Scientist: The target is competence protein ComK from Lysinibacillus telephonicus: MCFEEMKILKEHACHAIAPYYNGMHSSIIYTDQGHVFSKEPVQKIIENLCLEYGSTLLGRLHASREMLGYIKNPPILISESLPRVAIQAPCYYTKETIWIIDLNFKIKNATYFSEIIFNPQIKLPIDLSLEAIRQRKLKGFELLVKFML

The starting nanobody, numbered sequentially along its chain, is: QVQLVESGGGSVQAGGSLRLSCAASGTFSDDYAMGWFRQAPGKEREGVAALISSGTVAYYADSVKGRFTVSLDNAKNTVYLQMNSLKPEDTALYYCAAYDSNLPLLSARGFATYWGQGTQVTVSA

Computed backbone of the complex, before any changes:
């Protein structure tokens, strides 16, 4: 069940899991060492990552809403023991979810979309305003610090 | 990559005040979460206070709300913990900690990615 994807996510500094369709693949994992294509859809990869650390994606979404209040598309805590958070944003082109696990990104407004930028080679167009993605990052940090306290 | 150095601990009478400092060095992302933790003898380490988003949002454990204030000096890359109305129950080794999400999941350890060495706070009755 997503063995190669889980290995990559555990062993490399990964930035995001995004939709990517090229006839053979359904997703792409961006890492500090480059990118990896996957036949698995983004949803299946994030669900398996959550299960690897002991709870379902749905359970983690529910817990986040209990801690942060009701919000649309909340962050999740991937693991309580690490801990590590992930946030979500819609891909500009497909509107499908990008799961962002590296919160060290910059945000740039372009003419028709915002971009999240991990480095000069990895820039992801998103279908959210600059302020909306900034607020999702802040909610991710809020989840993290509320768990720590 | 990042080193954290705490200072400002010491001994004080109940009701007194201390200010702890946590100086960060090394390369750090523009946005991060930083916080203070403490550990009393024979007890688990617990979170005390945290800052996110360039020091604009602060969170506190219930046991310290209204007494402790966390703040950031961006120019010095230093986080402070102002501790007022100290109680003997506040006696502990205080640690500064920082979260960095640019690490492999297998490398993450405990509640934060970077930890300082700790500074002792002792509050006598």

Colleague: Every structure and binding verdict here comes from computation rather than experiment.

Scientist: Do the binder mutations T56→G, L103→I and L106→D compromise binding relative to the start?

Colleague: No, they are a predicted improvement, and this mutant becomes the template. The contacts don't show why. Position 56 in CDR2 has no lasting contact either way. In CDR3, position 103 keeps its backbone hydrogen bond to target R84, and 106 keeps its packing and backbone bond with target K10.

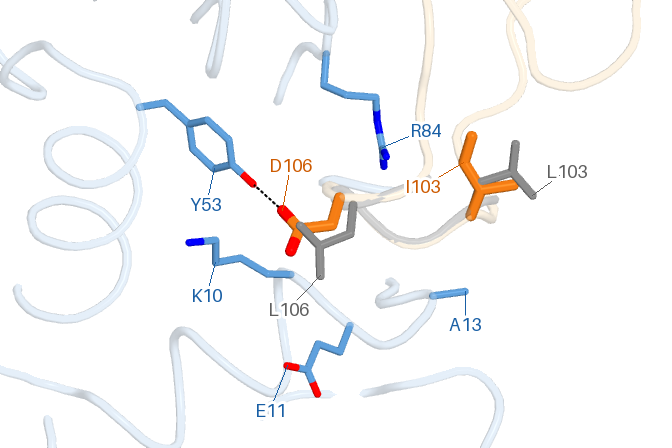
Binder L106→D and L103→I, old side chains gray and new ones orange, with target K10, Y53 and R84 in blue. These views use one predicted model apiece and draw its polar contacts as dashes; the text follows the consensus of the predictions, so the two can differ.

Scientist: Would swapping the template for the S101→P mutant improve our hit?

Colleague: No, it is a predicted setback. Binder S101 hydrogen-bonds to target D102 and the backbone of target L103. Proline keeps the backbone bond to target R84 and rests against target L103, but loses those two bonds, so the missing hydroxyl probably matters. Binder Y99 and L105 also lose their hydrogen bonds to the target backbone.

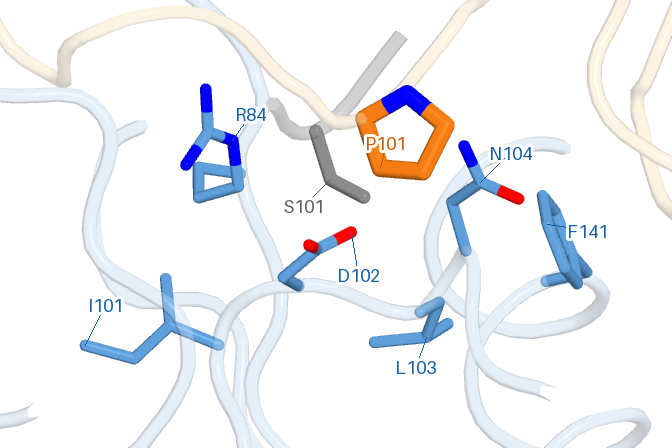
Binder S101→P with target R84, D102, L103 and N104.

Scientist: Is the mutant with Y99→F, S101→P and L105→G a tighter or looser binder than the template?

Colleague: Far looser in the prediction, with a shifted pose. F99 still meets target F141 and L144, but lacks the tyrosine's bond to the backbone of target V85. P101 moves to target K137 and F141, and G105 gives up the leucine's packing against target L9, L49, Y53 and R84. All three may contribute.

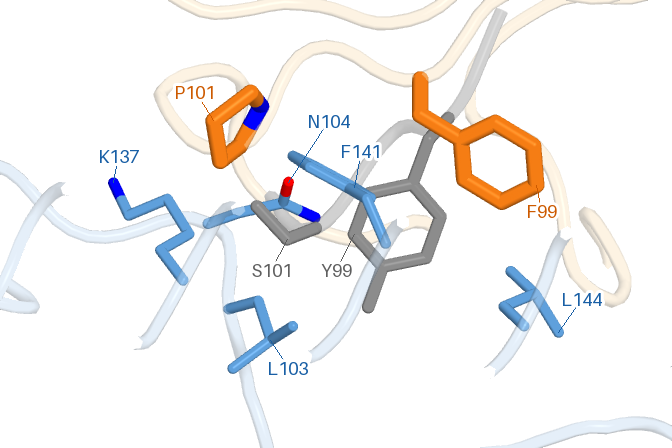
Binder S101→P and Y99→F with target K137, F141 and L144, the old binder laid onto the new pose.

Scientist: Give a verdict on L105→F: tighter, looser or the same?

Colleague: Much looser, as modelled. The mutant has no reliable placement, so there are no new contacts to read. My inference is that the largely hydrophobic site around target L9, L49 and Y53 fits leucine but not a larger, rigid ring.

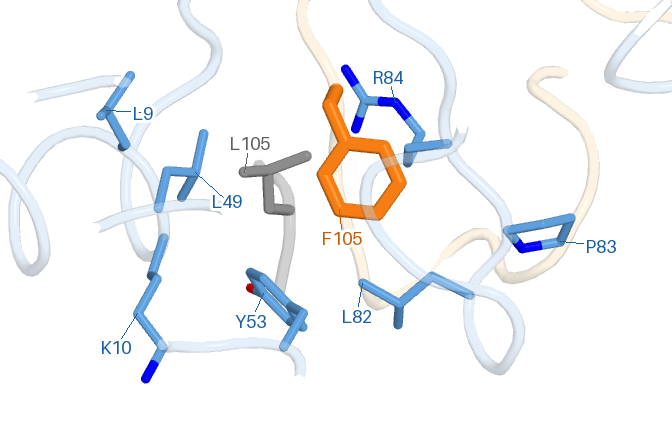
Binder L105→F laid onto the earlier design's pose, with target L9, L49, Y53 and R84.

Scientist: Is D31→G better, worse or the same as the template?

Colleague: Worse for predicted binding. D31 in CDR1 forms salt bridges with target R134 and K137, whereas glycine only grazes the surface. An acidic side chain seems to suit this basic stretch of helix.

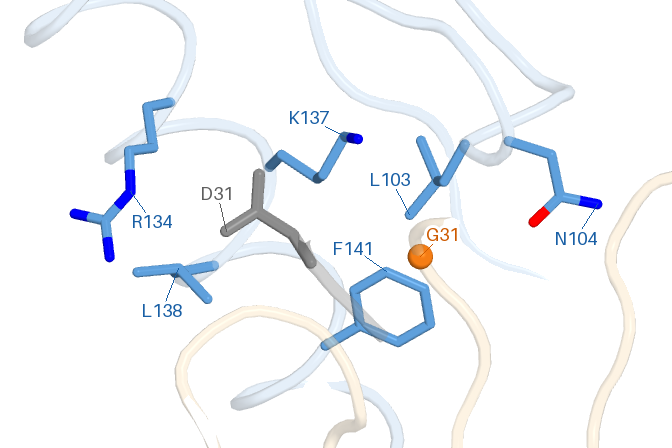
Binder D31→G with target R134, K137, L138 and F141.

Scientist: Do S53→K and N102→S together compromise binding?

Colleague: Yes, predicted binding falls sharply. Binder position 53 has no stable contact before or after, and 102 only brushes the target with either side chain. Binder Y99 loses its bond to target V85, but the contacts hardly explain so large a drop.

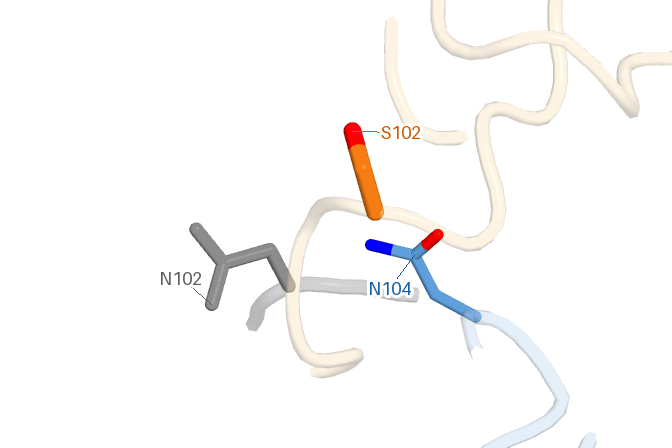
Binder N102→S with target N104, the old binder laid onto the new pose.

Scientist: Would adopting Y99→T with S101→P improve our hit?

Colleague: No, a setback is expected. The tyrosine reaches target R84, V85, F141 and L144, while the shorter threonine keeps only L144. Proline again forfeits the serine's bonds to target D102 and L103. A new salt bridge from binder D30 to target K106 apparently cannot compensate.

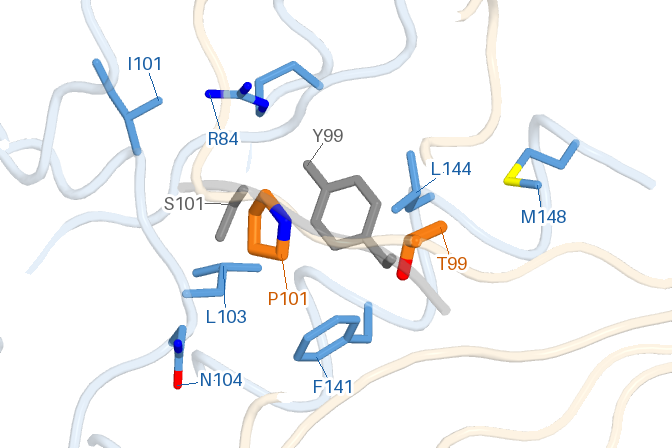
Binder S101→P and Y99→T with target R84, L103, F141 and L144.

Scientist: With A50→Q, D106→S and G110→Q, is the binder tighter or looser?

Colleague: Far looser by computation, and no dependable pose emerges. In the template, A50 sits against target V145, D106 holds target K10, and G110 skims target L82 and P83. Glutamines may crowd places occupied by small residues, but the three effects can't be separated.

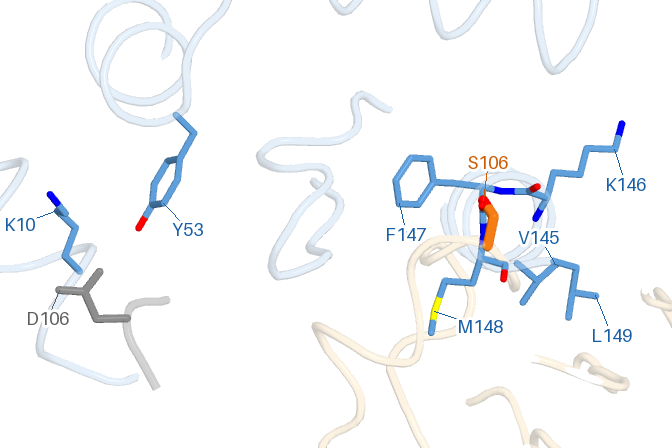
Binder D106→S, the mutant laid onto the earlier design's pose, with target K10, Y53 and V145.

Scientist: What is your verdict on N102→S alone?

Colleague: Predicted tighter, and it becomes the template. The binder's asparagine makes only glancing contacts, while serine hydrogen-bonds to target D102, whose carboxylate is a good partner for a hydroxyl. This also suggests that S53→K, alone or in combination, causes the earlier pair's loss.

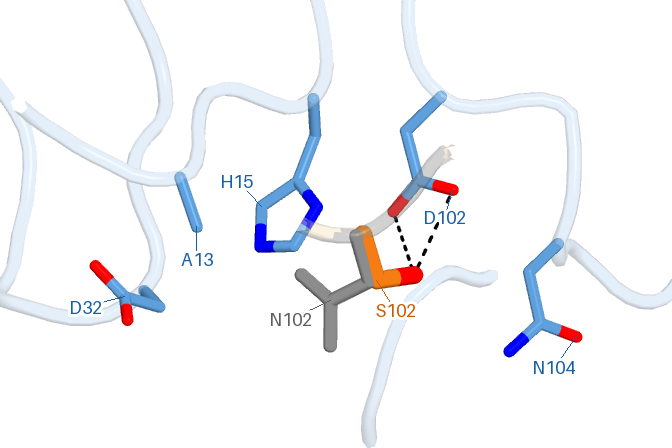
Binder N102→S with target A13, H15, D102 and N104.

Scientist: Is the mutant with A33→W, S101→L and F111→T better, worse or the same?

Colleague: Much worse in the model, and the pose moves. W33 extends beyond target F141 to V145 and M148, but L101 loses the serine's hydrogen bonds, and T111 loses the ring's packing against target L144 and M148. Both salt bridges from binder D31 also go. The added hydrophobic contact seems a poor trade.

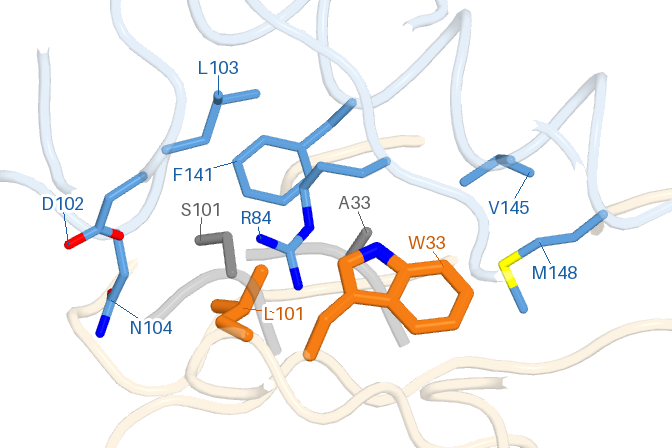
Binder S101→L and A33→W with target D102, N104, F141, V145 and M148.

Scientist: Does A33→V with R109→G compromise binding?

Colleague: No, predicted binding improves, and both mutations join the template. Binder position 33 still lies against target F141, where valine may fill the space more snugly. Binder R109 only grazes target L82, and glycine has no persistent contact. Binder S101 gains packing with target R84, while some packing elsewhere is lost. Neither mutation can take sole credit.

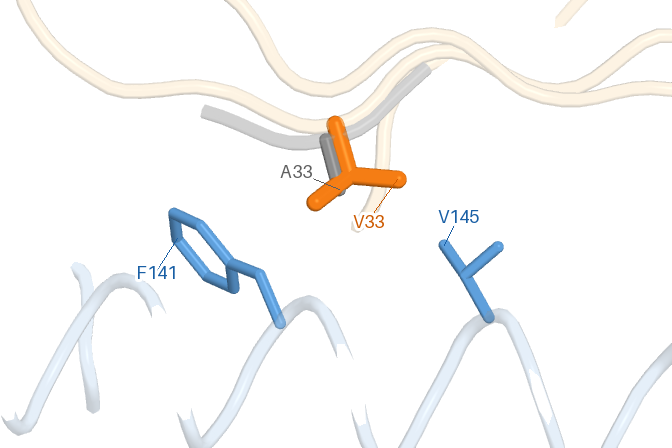
Binder A33→V with target F141 and V145.

Scientist: Would switching to L105→G, D106→R and S107→R improve our hit?

Colleague: No, it is a large predicted setback. G105 vacates the leucine's hydrophobic site, and R106 loses the aspartate's bonds to target K10 and Y53. Position 107 offers little contact either way. Two arginines near target K10 might add charge repulsion to the lost packing.

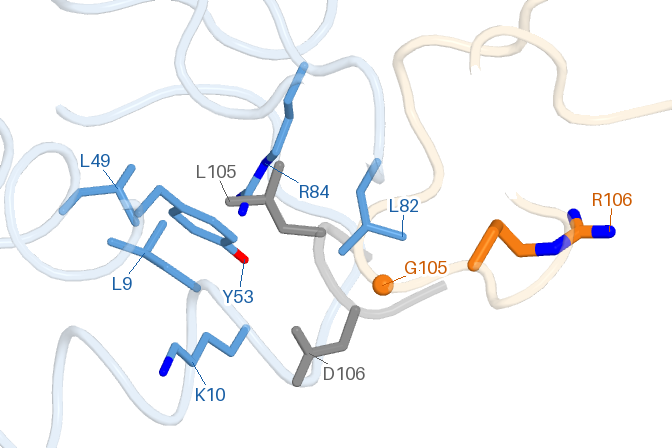
Binder L105→G and D106→R with target L9, K10, L49, Y53 and L82.

Scientist: Is the D31→S, Y59→L and Y99→I mutant tighter or looser than the template?

Colleague: Far looser, as predicted. S31 offers a hydrogen bond to target K137 in place of the salt bridges. L59 keeps target V145 but trades K146 for E142. I99 retains target L144 while losing F141 and the bond to V85. Several anchors probably weaken at once.

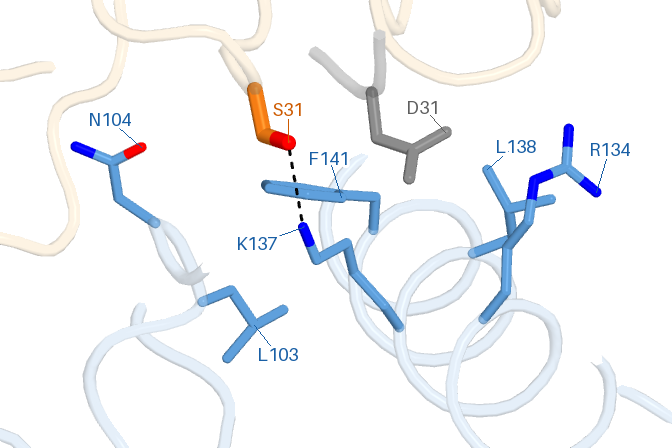
Binder D31→S with target R134, K137 and L138.

Scientist: Give a verdict on V33→Y with D106→E.

Colleague: Much looser in the prediction, with no trustworthy pose. Tyrosine may be too bulky where valine meets target F141, or the longer glutamate may disturb the aspartate's fit against target K10 and Y53. Both explanations are guesses.

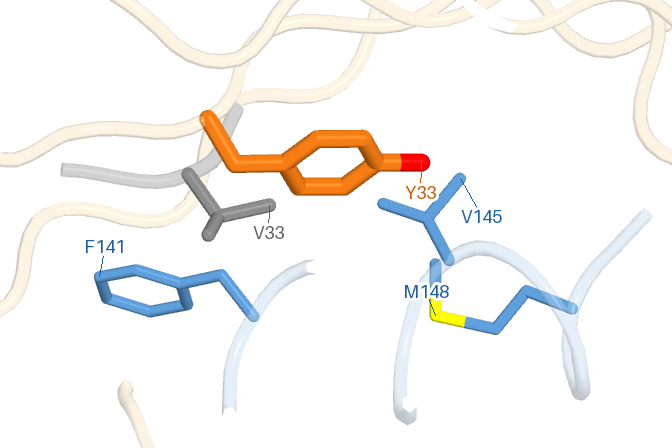
Binder V33→Y with target F141, V145 and M148.

Scientist: Is the mutant with I103→L, P104→D and L105→V better, worse or the same?

Colleague: Worse, as computed, and the binder shifts. Its L103 packs against target A13 and D102 but loses the backbone bond to R84. D104 abandons the proline's contacts with target E11, H12 and A13, and V105 leaves the leucine's site. This stretch of CDR3 appears to come unseated.

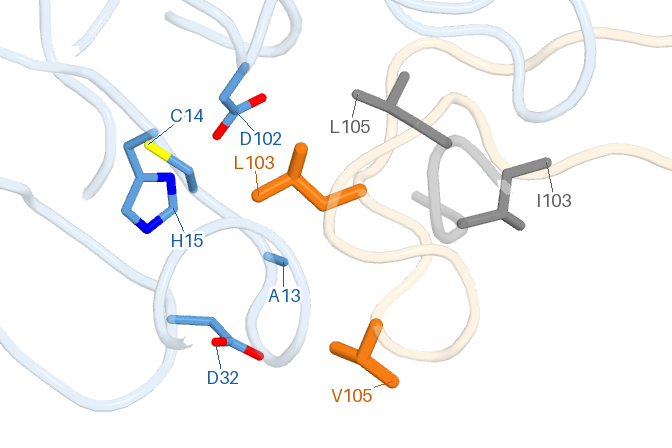
Binder L105→V and I103→L with target A13, D32 and D102, the old binder laid onto the new pose.

Scientist: Do V33→M, P104→T and D106→Q compromise binding?

Colleague: Yes, severely, in the model. M33 spreads from target F141 to L144, V145 and M148, yet binder I52, Y59 and Y99 each lose a contact, perhaps displaced by its bulk. T104 no longer meets target A13, and Q106 keeps target K10 but loses the bond to Y53. No single cause is isolated.

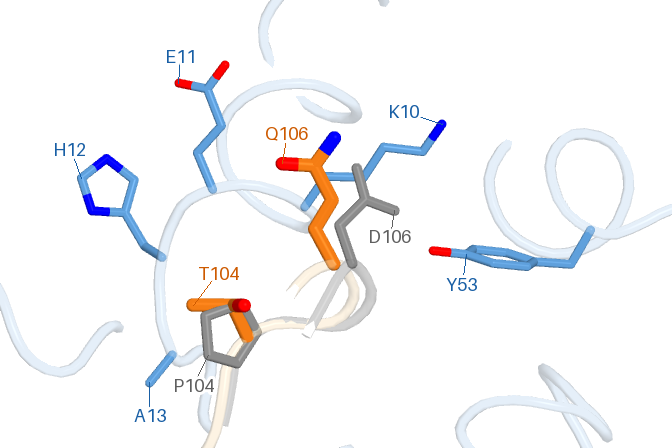
Binder P104→T and D106→Q with target K10, E11, H12, A13 and Y53.

Scientist: Which design is best overall?

Colleague: The one carrying A33→V, T56→G, N102→S, L103→I, L106→D and R109→G. It is predicted to bind far better than the start, with a confidently modelled interface: QVQLVESGGGSVQAGGSLRLSCAASGTFSDDYVMGWFRQAPGKEREGVAALISSGGVAYYADSVKGRFTVSLDNAKNTVYLQMNSLKPEDTALYYCAAYDSSIPLDSAGGFATYWGQGTQVTVSA

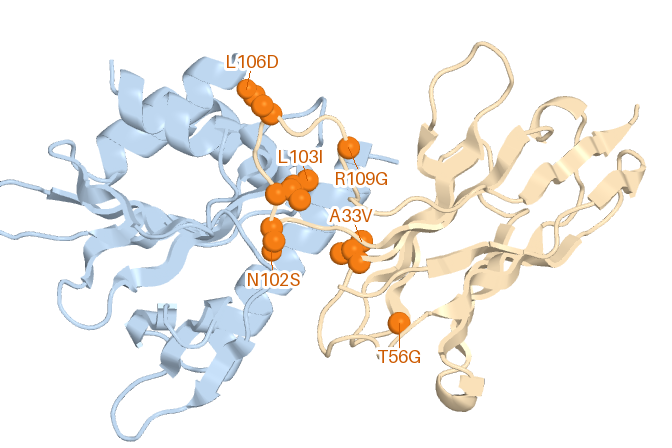
The whole final complex, target pale blue and binder pale orange, with side chains that differ from the start as orange spheres.

Scientist: So what does ComK want from a binder?

Colleague: The predictions favor a closely fitted CDR3. They prefer leucine at binder 105, against target L9, L49 and Y53; every mutant replacing it fares worse. Tyrosine at 99 combines packing on target F141 and L144 with a bond to the V85 backbone. Serines at 101 and 102 supply small hydrogen-bond donors for target D102. Binder P104, D106 and F111 complete the loop's hold, meeting target H12, K10 and M148 respectively.

Along the target helix, they favor an acidic residue at binder 31, facing target R134 and K137, and a small hydrophobic one at 33, against target F141. Binder A50, I52 and Y59 cover target V145.

The clearest things to avoid in the binder are phenylalanine at 105, proline at 101 and glycine at 31. Lysine at 53 and bulky residues at 33 also look unfavorable in the predictions, though they appear only alongside other mutations.